Side-chain swaps in a minibinder against superoxide dismutase

The target was superoxide dismutase: MNSMILHELYFDGLGAEGEADRALREALARDFGSVDRWRTEFVAMGKAMGGGSGRVLLLTYSHRDRKLVNQWAADHTHSVAGATPILALDMYEHSYHLDYGAAAAKYVDAFMENINWTNVARLHQAHAR

The starting binder was a helical design of 83 residues: DENKQVLRILLAHVRRRRREVAAAGDSPSARRAIRGYDALRDELESALRRPSVDDASAKEIIAKIFKGQREIIPDAMIAIYHN

The two are predicted to dock like this:
Amino acid sequence: MNSMILHELYFDGLGAEGEADRALREALARDFGSVDRWRTEFVAMGKAMGGGSGRVLLLTYSHRDRKLVNQWAADHTHSVAGATPILALDMYEHSYHLDYGAAAAKYVDAFMENINWTNVARLHQAHAR
Amino acid sequence: DENKQVLRILLAHVRRRRREVAAAGDSPSARRAIRGYDALRDELESALRRPSVDDASAKEIIAKIFKGQREIIPDAMIAIYHN
Repeated sequence: MNSMILHELYFDGLGAEGEADRALREALARDFGSVDRWRTEFVAMGKAMGGGSGRVLLLTYSHRDRKLVNQWAADHTHSVAGATPILALDMYEHSYHLDYGAAAAKYVDAFMENINWTNVARLHQAHAR
Repeated sequence: DENKQVLRILLAHVRRRRREVAAAGDSPSARRAIRGYDALRDELESALRRPSVDDASAKEIIAKIFKGQREIIPDAMIAIYHN
């Protein structure tokens, strides 16, 4: 069940559509110090996600803390209690490639350029209330 | 070639999703999804036959593959979970 939700989230987040709206940008700046700091942290976490450990990187809204956080998930079957993920980066397939490090870094950079910001903004609007 | 390694990762994703749809059985949604994944696979395999892929070409191909995967998902999800 959670596997289907995280796979759907990952694919719905693709396609390079739109840009983060004002509310999402302000929330990222509030919770991470700046949008650039969020992006730098998210990218660094994705590039550090090595073979044999966590396969999915999430941007989530924590309902308890009422703030956005970056989180690793061990795989797409784990639930995130008290939080709603709004962006997912699936790193599963790259963890088994022989040229892991350089390819992973390039893949994360490519993902960042192809985020469907309309979808992320819509999920933030729906759940960050 | 780092660009080609990213394309190989995407090809592995496309092949995995195709296998999941095929394993769920035959249906109109499954056939549409498989045709979609086959088109993405063909584009990736064509790009990988090149001696090298420069950054501009890789960026364009990667964007097309990400968008194509998003477009296939409705049929793939129906095939897997509503079949």

The site on the target was largely helical, with some loop and a little strand. It offered aromatic and aliphatic surface at Y10, F11, L14, Y92, Y107, A110 and F111, alongside polar and charged residues such as H7, E8, D12, E17, D90 and K106. All structures and outcomes here were computed rather than measured, so real binding may differ.

The starting binder had no reliably predicted position on the target. Each step was made on the working design, meaning the best one up to that point, and was compared with it.

The first step, Q69→M in helix 3, gave a predicted gain in affinity and was kept. The binder now took up a defined position, with M69 resting against target F11 and L14. Methionine is about as long as glutamine but lacks the polar amide, which probably made it a better partner for those two greasy side chains.

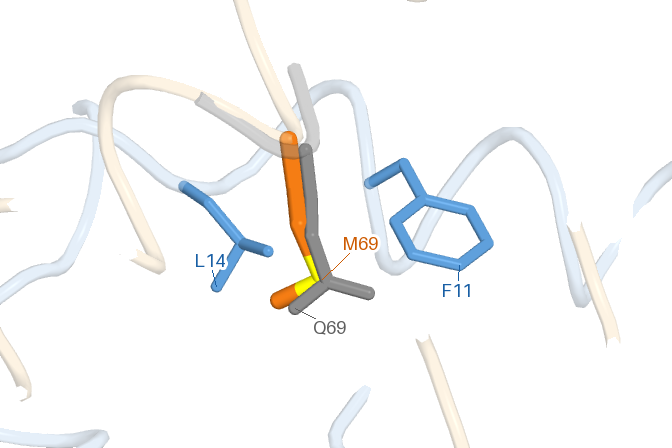
Q69→M, with the old side chain in gray, the new one in orange, and target F11 and L14 in blue. Only one of the repeated predictions is pictured each time, with dashes for its possible hydrogen bonds; only those that persist from model to model count as bonds in the text.

With I62→V, also in helix 3, predicted binding was weaker, so isoleucine stayed. It had sat snugly against target A110, whereas valine only grazed A110 and N114. An alanine projects very little from its helix, so the binder presumably had to supply the reach.

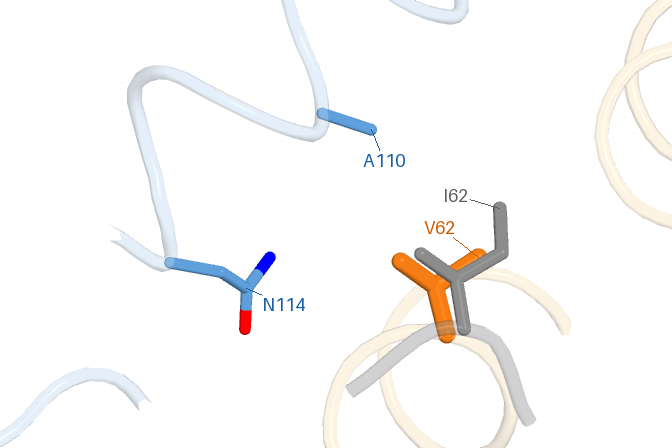
I62→V beside target A110 and N114.

Next door, A63→L brought a large predicted loss and was dropped. The alanine had just brushed target N114, and with leucine the binder could no longer be placed with confidence. There may have been too little room for a bulky, branched side chain.

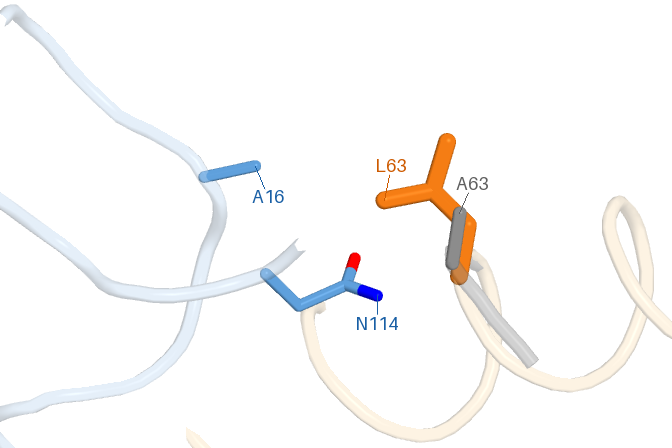
A63→L with target A16 and N114.

M69→H was expected to reduce affinity, and methionine remained. Histidine held on to target F11 but let go of L14. Binder R70 also left target D12 and L14 for a salt bridge with E17, and binder E2 paired with target K106. The new charge pairs apparently did not repay the lost nonpolar packing.

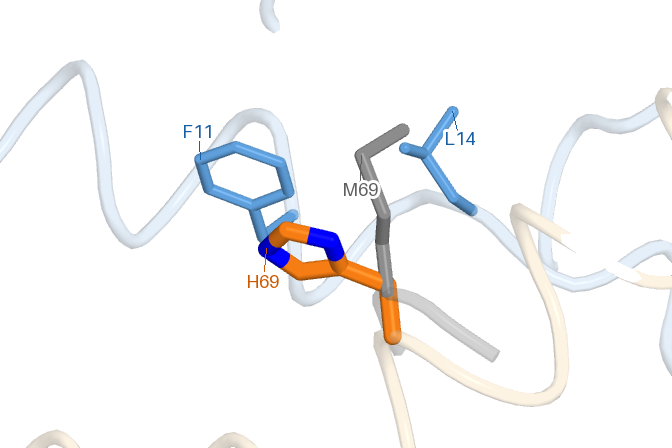
M69→H next to target F11 and L14.

The modelled interaction got much weaker with R70→M in helix 3, which was discarded. Arginine had lain against target D12 and L14, and without it no dependable complex emerged. Methionine can mimic the hydrocarbon stem of arginine but not its charged tip, which likely mattered near the target's acidic D12 and E17.

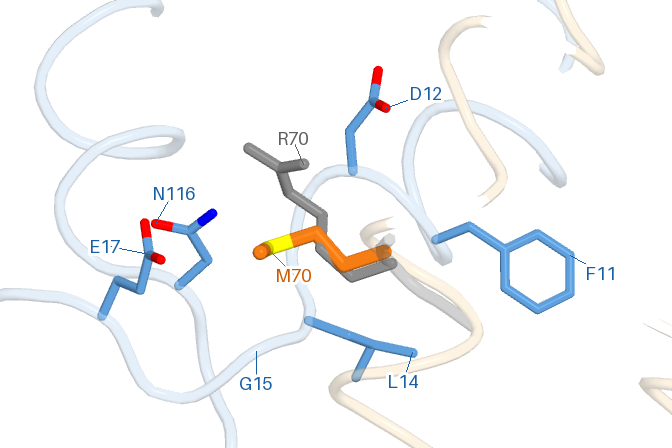
R70→M among target D12, L14, E17 and their neighbours.

In helix 1, I9→L was predicted to be harmful and was not kept. Isoleucine had leaned on target Y107, while leucine met target E93, H94 and Y100 instead, and binder M77 came away from target E8. The two side chains are isomers, so the position of the branch seems to have counted.

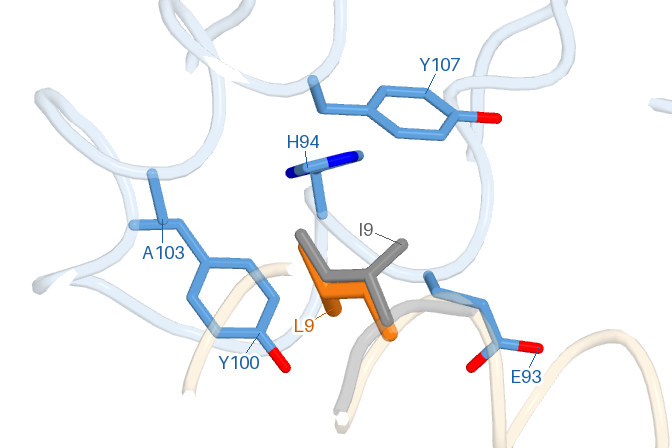
I9→L with target E93, H94, Y100, A103 and Y107.

H82→Y, in the binder's C-terminal loop, was expected to enhance affinity and joined the working design. Neither residue made a lasting contact with the target at this stage. The one addition was far along the chain, between binder I9 and target A103, so the contacts offered no clear explanation.

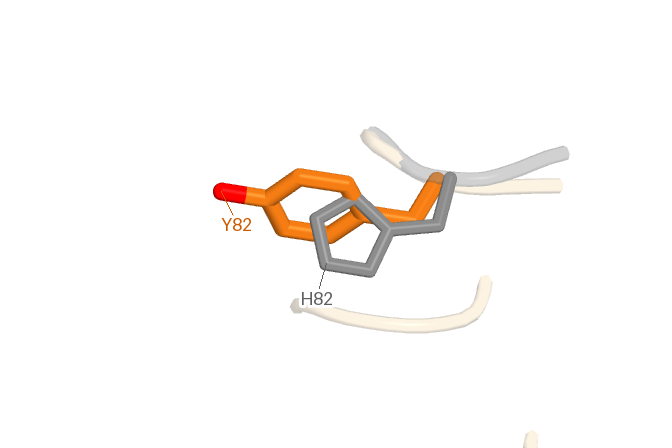
H82→Y, with no target residue near enough to be drawn.

R70→I produced a large predicted loss, and arginine was retained. Besides lying against target D12 and L14, it had by now formed a hydrogen bond to the D12 backbone. The short, nonpolar isoleucine side chain cannot make that bond, which may be part of why the binder's placement became uncertain.

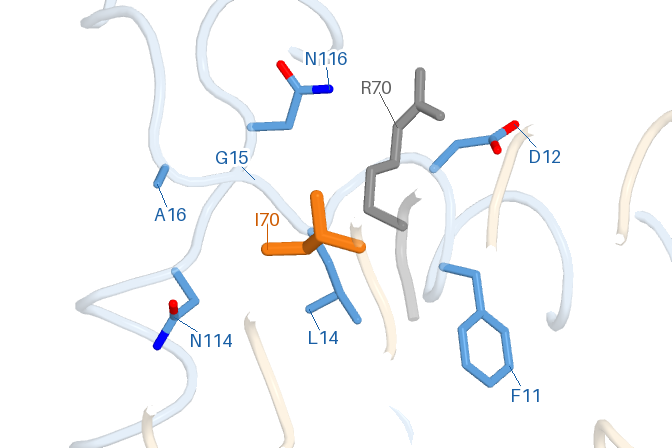
R70→I near target F11, D12, L14 and surrounding residues.

Predicted binding was far weaker for V6→M + F66→Q, and both swaps were set aside. V6 in helix 1 had touched target K106 and Y107, and F66 in helix 3 had nestled among target L14, A110, F111 and N114. The variant had no convincing docked arrangement. An amide in that mostly hydrophobic patch is the natural suspect, but neither swap was tested alone.

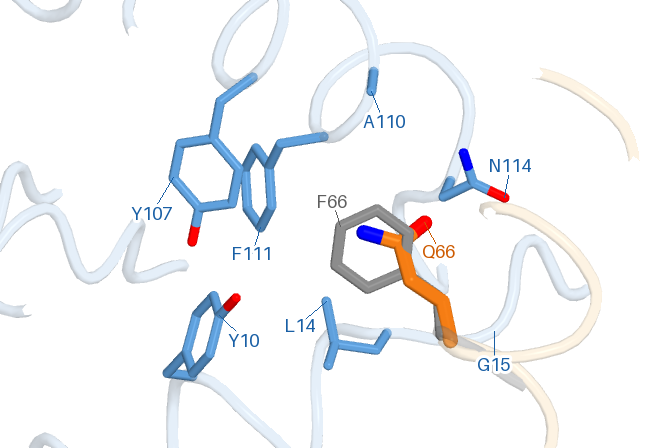
F66→Q, laid onto the earlier design's pose, with target residues including L14, A110, F111 and N114.

R17→Y in helix 1 was expected to reduce affinity sharply and was rejected. Arginine had formed a salt bridge with target E8 and rested on F11; tyrosine lay against target H7 and F11 and hydrogen-bonded to D90. Nearby, binder H13 lost target Y10 and binder R16 lost its salt bridge to target E93. Binder R70 moved its hydrogen bond from the backbone of target D12 to that of L14 and paired with E17. Accommodating the hydroxyl may have pulled helix 1 out of place.

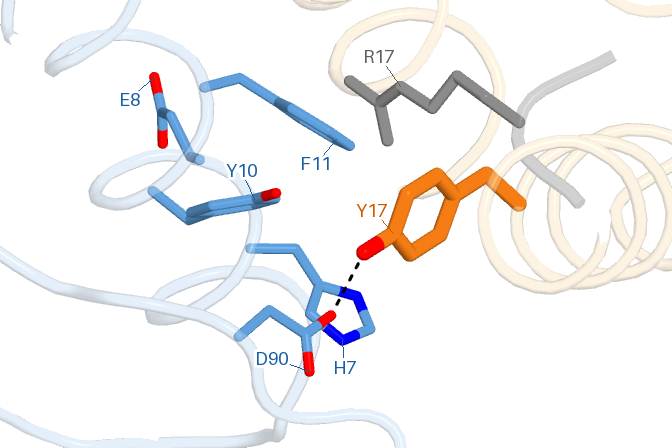
R17→Y with target H7, E8, Y10, F11 and D90.

Q5→R + M69→Y made the modelled interaction much weaker, and neither was carried on. In helix 1, R5 kept the glutamine's contact with target A103 and added L98, while Y69 covered target F11 and L14 as methionine had. However, binder I9 shifted from target A103 to L98, binder F66 lost target F111, and binder R70 lost its bond to the target D12 backbone. Extra bulk at either position could have unseated these neighbours.

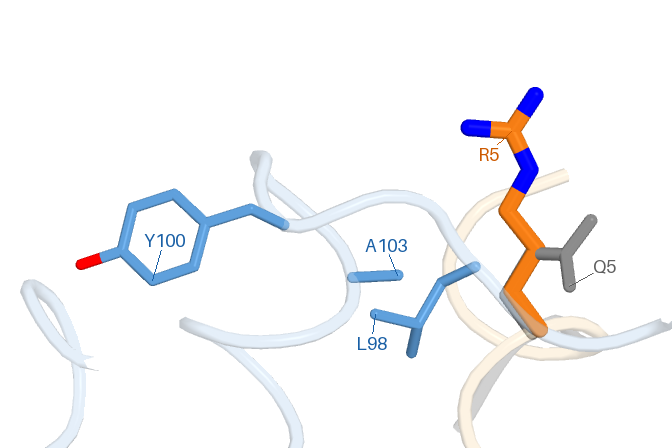
Q5→R beside target L98, Y100 and A103.

I73→G + M77→I, both in helix 3, was predicted to be helpful, and the pair entered the working design. I73 had pressed on target F11 and M77 on target E8. Afterwards G73 had no stable contact and I77 only skimmed target E8 and D12. Binder E20 gained a hydrogen bond to target H7, while binder R70 lost its bond to target D12. Less bulk may have let the helices settle differently, but the contacts did not account for the gain, and neither swap can be credited alone.

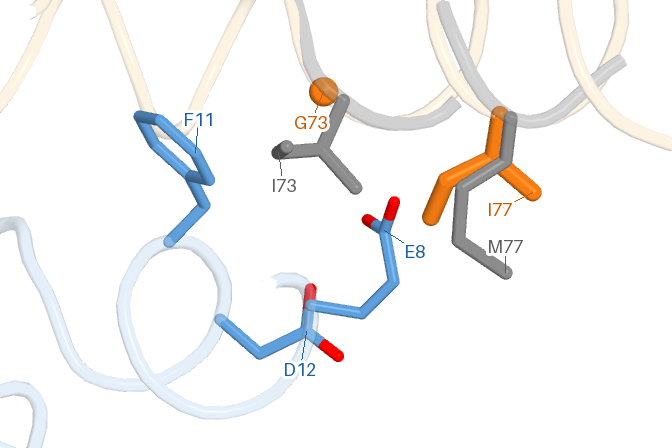
I73→G + M77→I with target E8, F11 and D12.

R17→F gave a large predicted gain and was adopted. The salt bridge to target E8 went, and where arginine had covered F11, the ring met target H7, Y10 and F11. Binder H13 and R16 both settled against target Y92. Further along helix 1, E2 moved from target A102 to K106, N3 lost its hydrogen bond to target K106, and V6 left target Y107. The contrast with tyrosine suggests that this aromatic cluster preferred a ring without a hydroxyl, although positions 73 and 77 had also changed between the two steps.

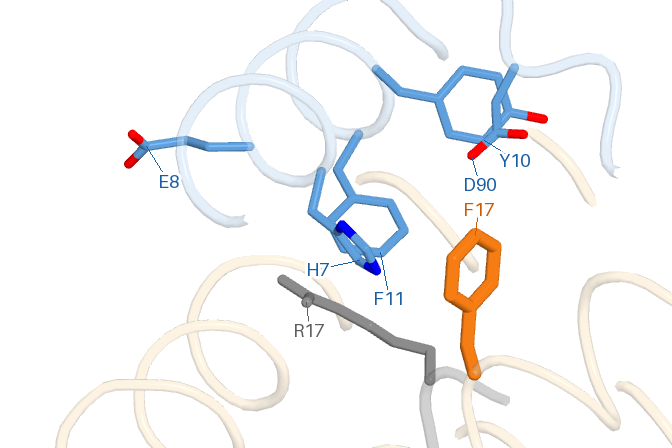
R17→F among target H7, E8, Y10, F11 and D90.

K67→N + A76→L in helix 3 left predicted binding about the same, and the working design stood. Like the lysine, N67 merely brushed target G15, now along with A16. L76 turned a glancing contact with target F11 into fuller packing on H7 and F11. That may have been offset in helix 1, where A12 and R19 lost their contacts with target Y92 and H13 lost its hydrogen bond to target Y107.

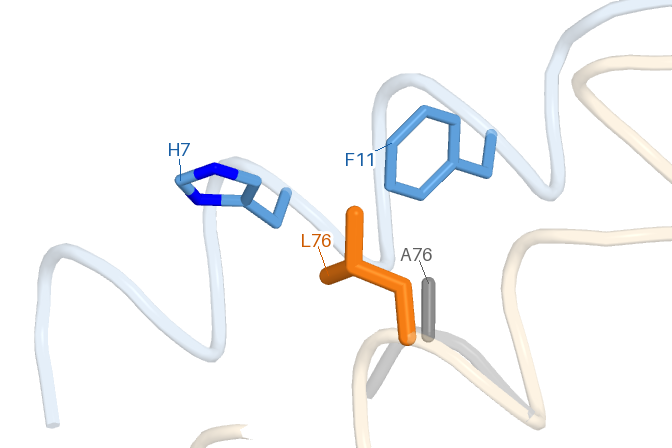
A76→L next to target H7 and F11.

Further along helix 3, I78→E + I80→L was predicted to be harmless, though with no advantage it was not kept. Neither isoleucine had engaged the target consistently, nor did E78, and L80 only just reached target H7. Binder Y81 lost its packing on target H7, and binder H13 its hydrogen bond to target Y107, at little apparent cost.

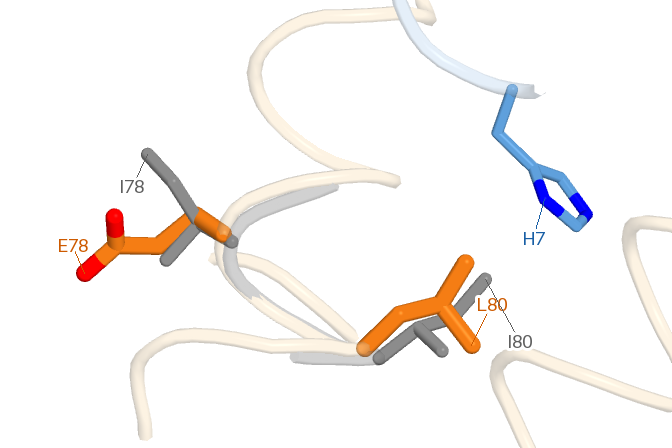
I78→E + I80→L with target H7.

R70→L came with a predicted loss, so arginine stayed. It had been resting on target L14, hydrogen-bonding to that residue's backbone and pairing with target E17. Leucine offered only packing, against target D12 and L14. Binder K67 took over the salt bridge and binder I9 reached target Y96, which perhaps softened the loss. All three nonpolar replacements had fared worse than arginine, pointing to a role for its charged tip.

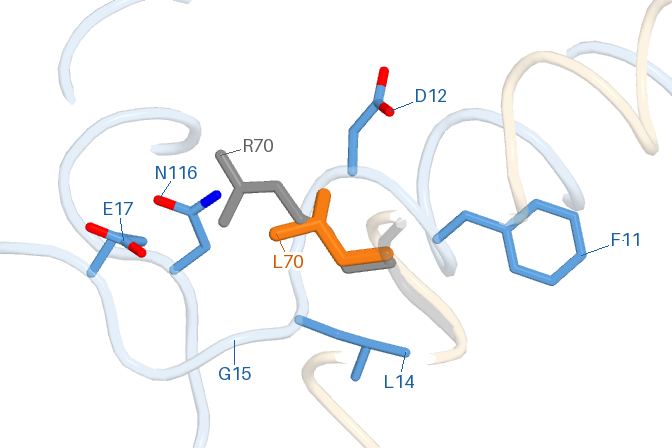
R70→L with target D12, L14, E17 and nearby residues.

In helix 2, Y37→F made no appreciable difference to expected affinity and was not taken up. Either ring lay at the very edge of target F11, although binder M69 regained its packing on that residue. The hydroxyl seemed to contribute little.

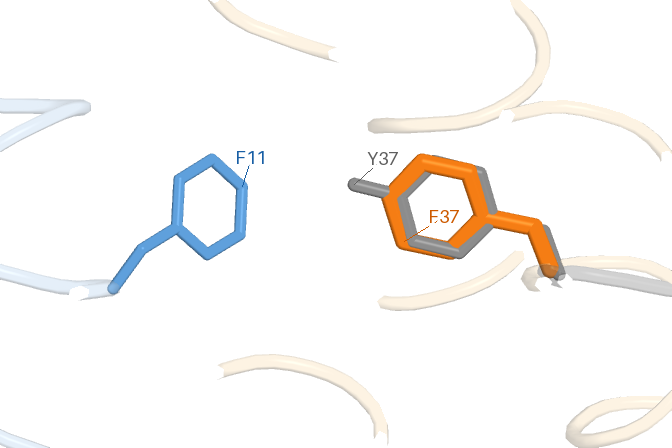
Y37→F near target F11.

The modelled interaction held about level with H13→Q, and histidine remained in helix 1. It had lain against target D90, Y92 and Y107, with a hydrogen bond to Y107. Glutamine preserved that bond and the Y92 contact, and bonded to the D90 backbone. An amide of similar reach could evidently do much of the ring's job.

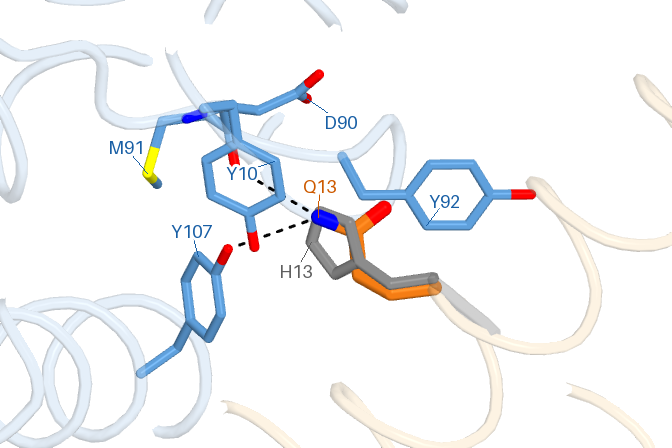
H13→Q among target Y10, D90, M91, Y92 and Y107.

E20→S in helix 1 was predicted to be neutral and was left out. Serine lost the glutamate's hydrogen bond to target H7, and binder Y81 gave up its packing on H7 and its bond to the target S3 backbone. Binder R16 bonded to H7 instead and binder M69 reached target Y10, which may have compensated.

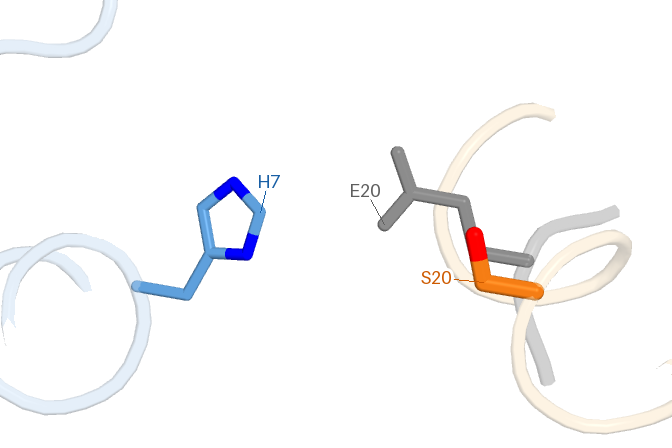
E20→S beside target H7.

The best design overall carried R17→F + Q69→M + I73→G + M77→I + H82→Y: DENKQVLRILLAHVRRFRREVAAAGDSPSARRAIRGYDALRDELESALRRPSVDDASAKEIIAKIFKGMREIGPDAIIAIYYN

Its predicted binding was far stronger than that of the starting binder, and its interface, built mainly from helices 1 and 3, was modelled with confidence.

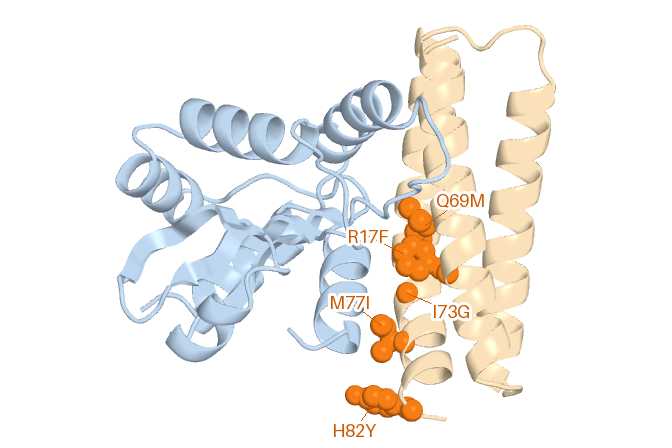
The whole final complex, with the target in pale blue, the binder in pale orange, and side chains that differ from the start as orange spheres.

Taken together, the predictions favored a binder that covered the target's hydrophobic surface with closely fitted nonpolar side chains. That meant phenylalanine at 17 against target H7, Y10 and F11, methionine at 69 on target L14, and isoleucines at 9 and 62 on target Y107 and A110 respectively. Binder F66 sat among target L14, Y107, A110 and F111, though it was never changed alone. In the final model, binder I77 also covered target M4, H7, E8 and F11, with binder Y81 and Y82 closing over target M4.

Around this core, the predictions favored arginine at 70, reaching target E17 and the L14 backbone, and accepted either histidine or glutamine at 13 as a hydrogen-bond partner for target Y107. Binder E2 and R16 added salt bridges to target K106 and D90, while positions 20, 37, 67, 76, 78 and 80 tolerated the swaps tried. The predictions argued against a nonpolar residue at 70, a polar one at 69, tyrosine at 17, bulk at 63, and shortening or rebranching the isoleucines at 62 and 9.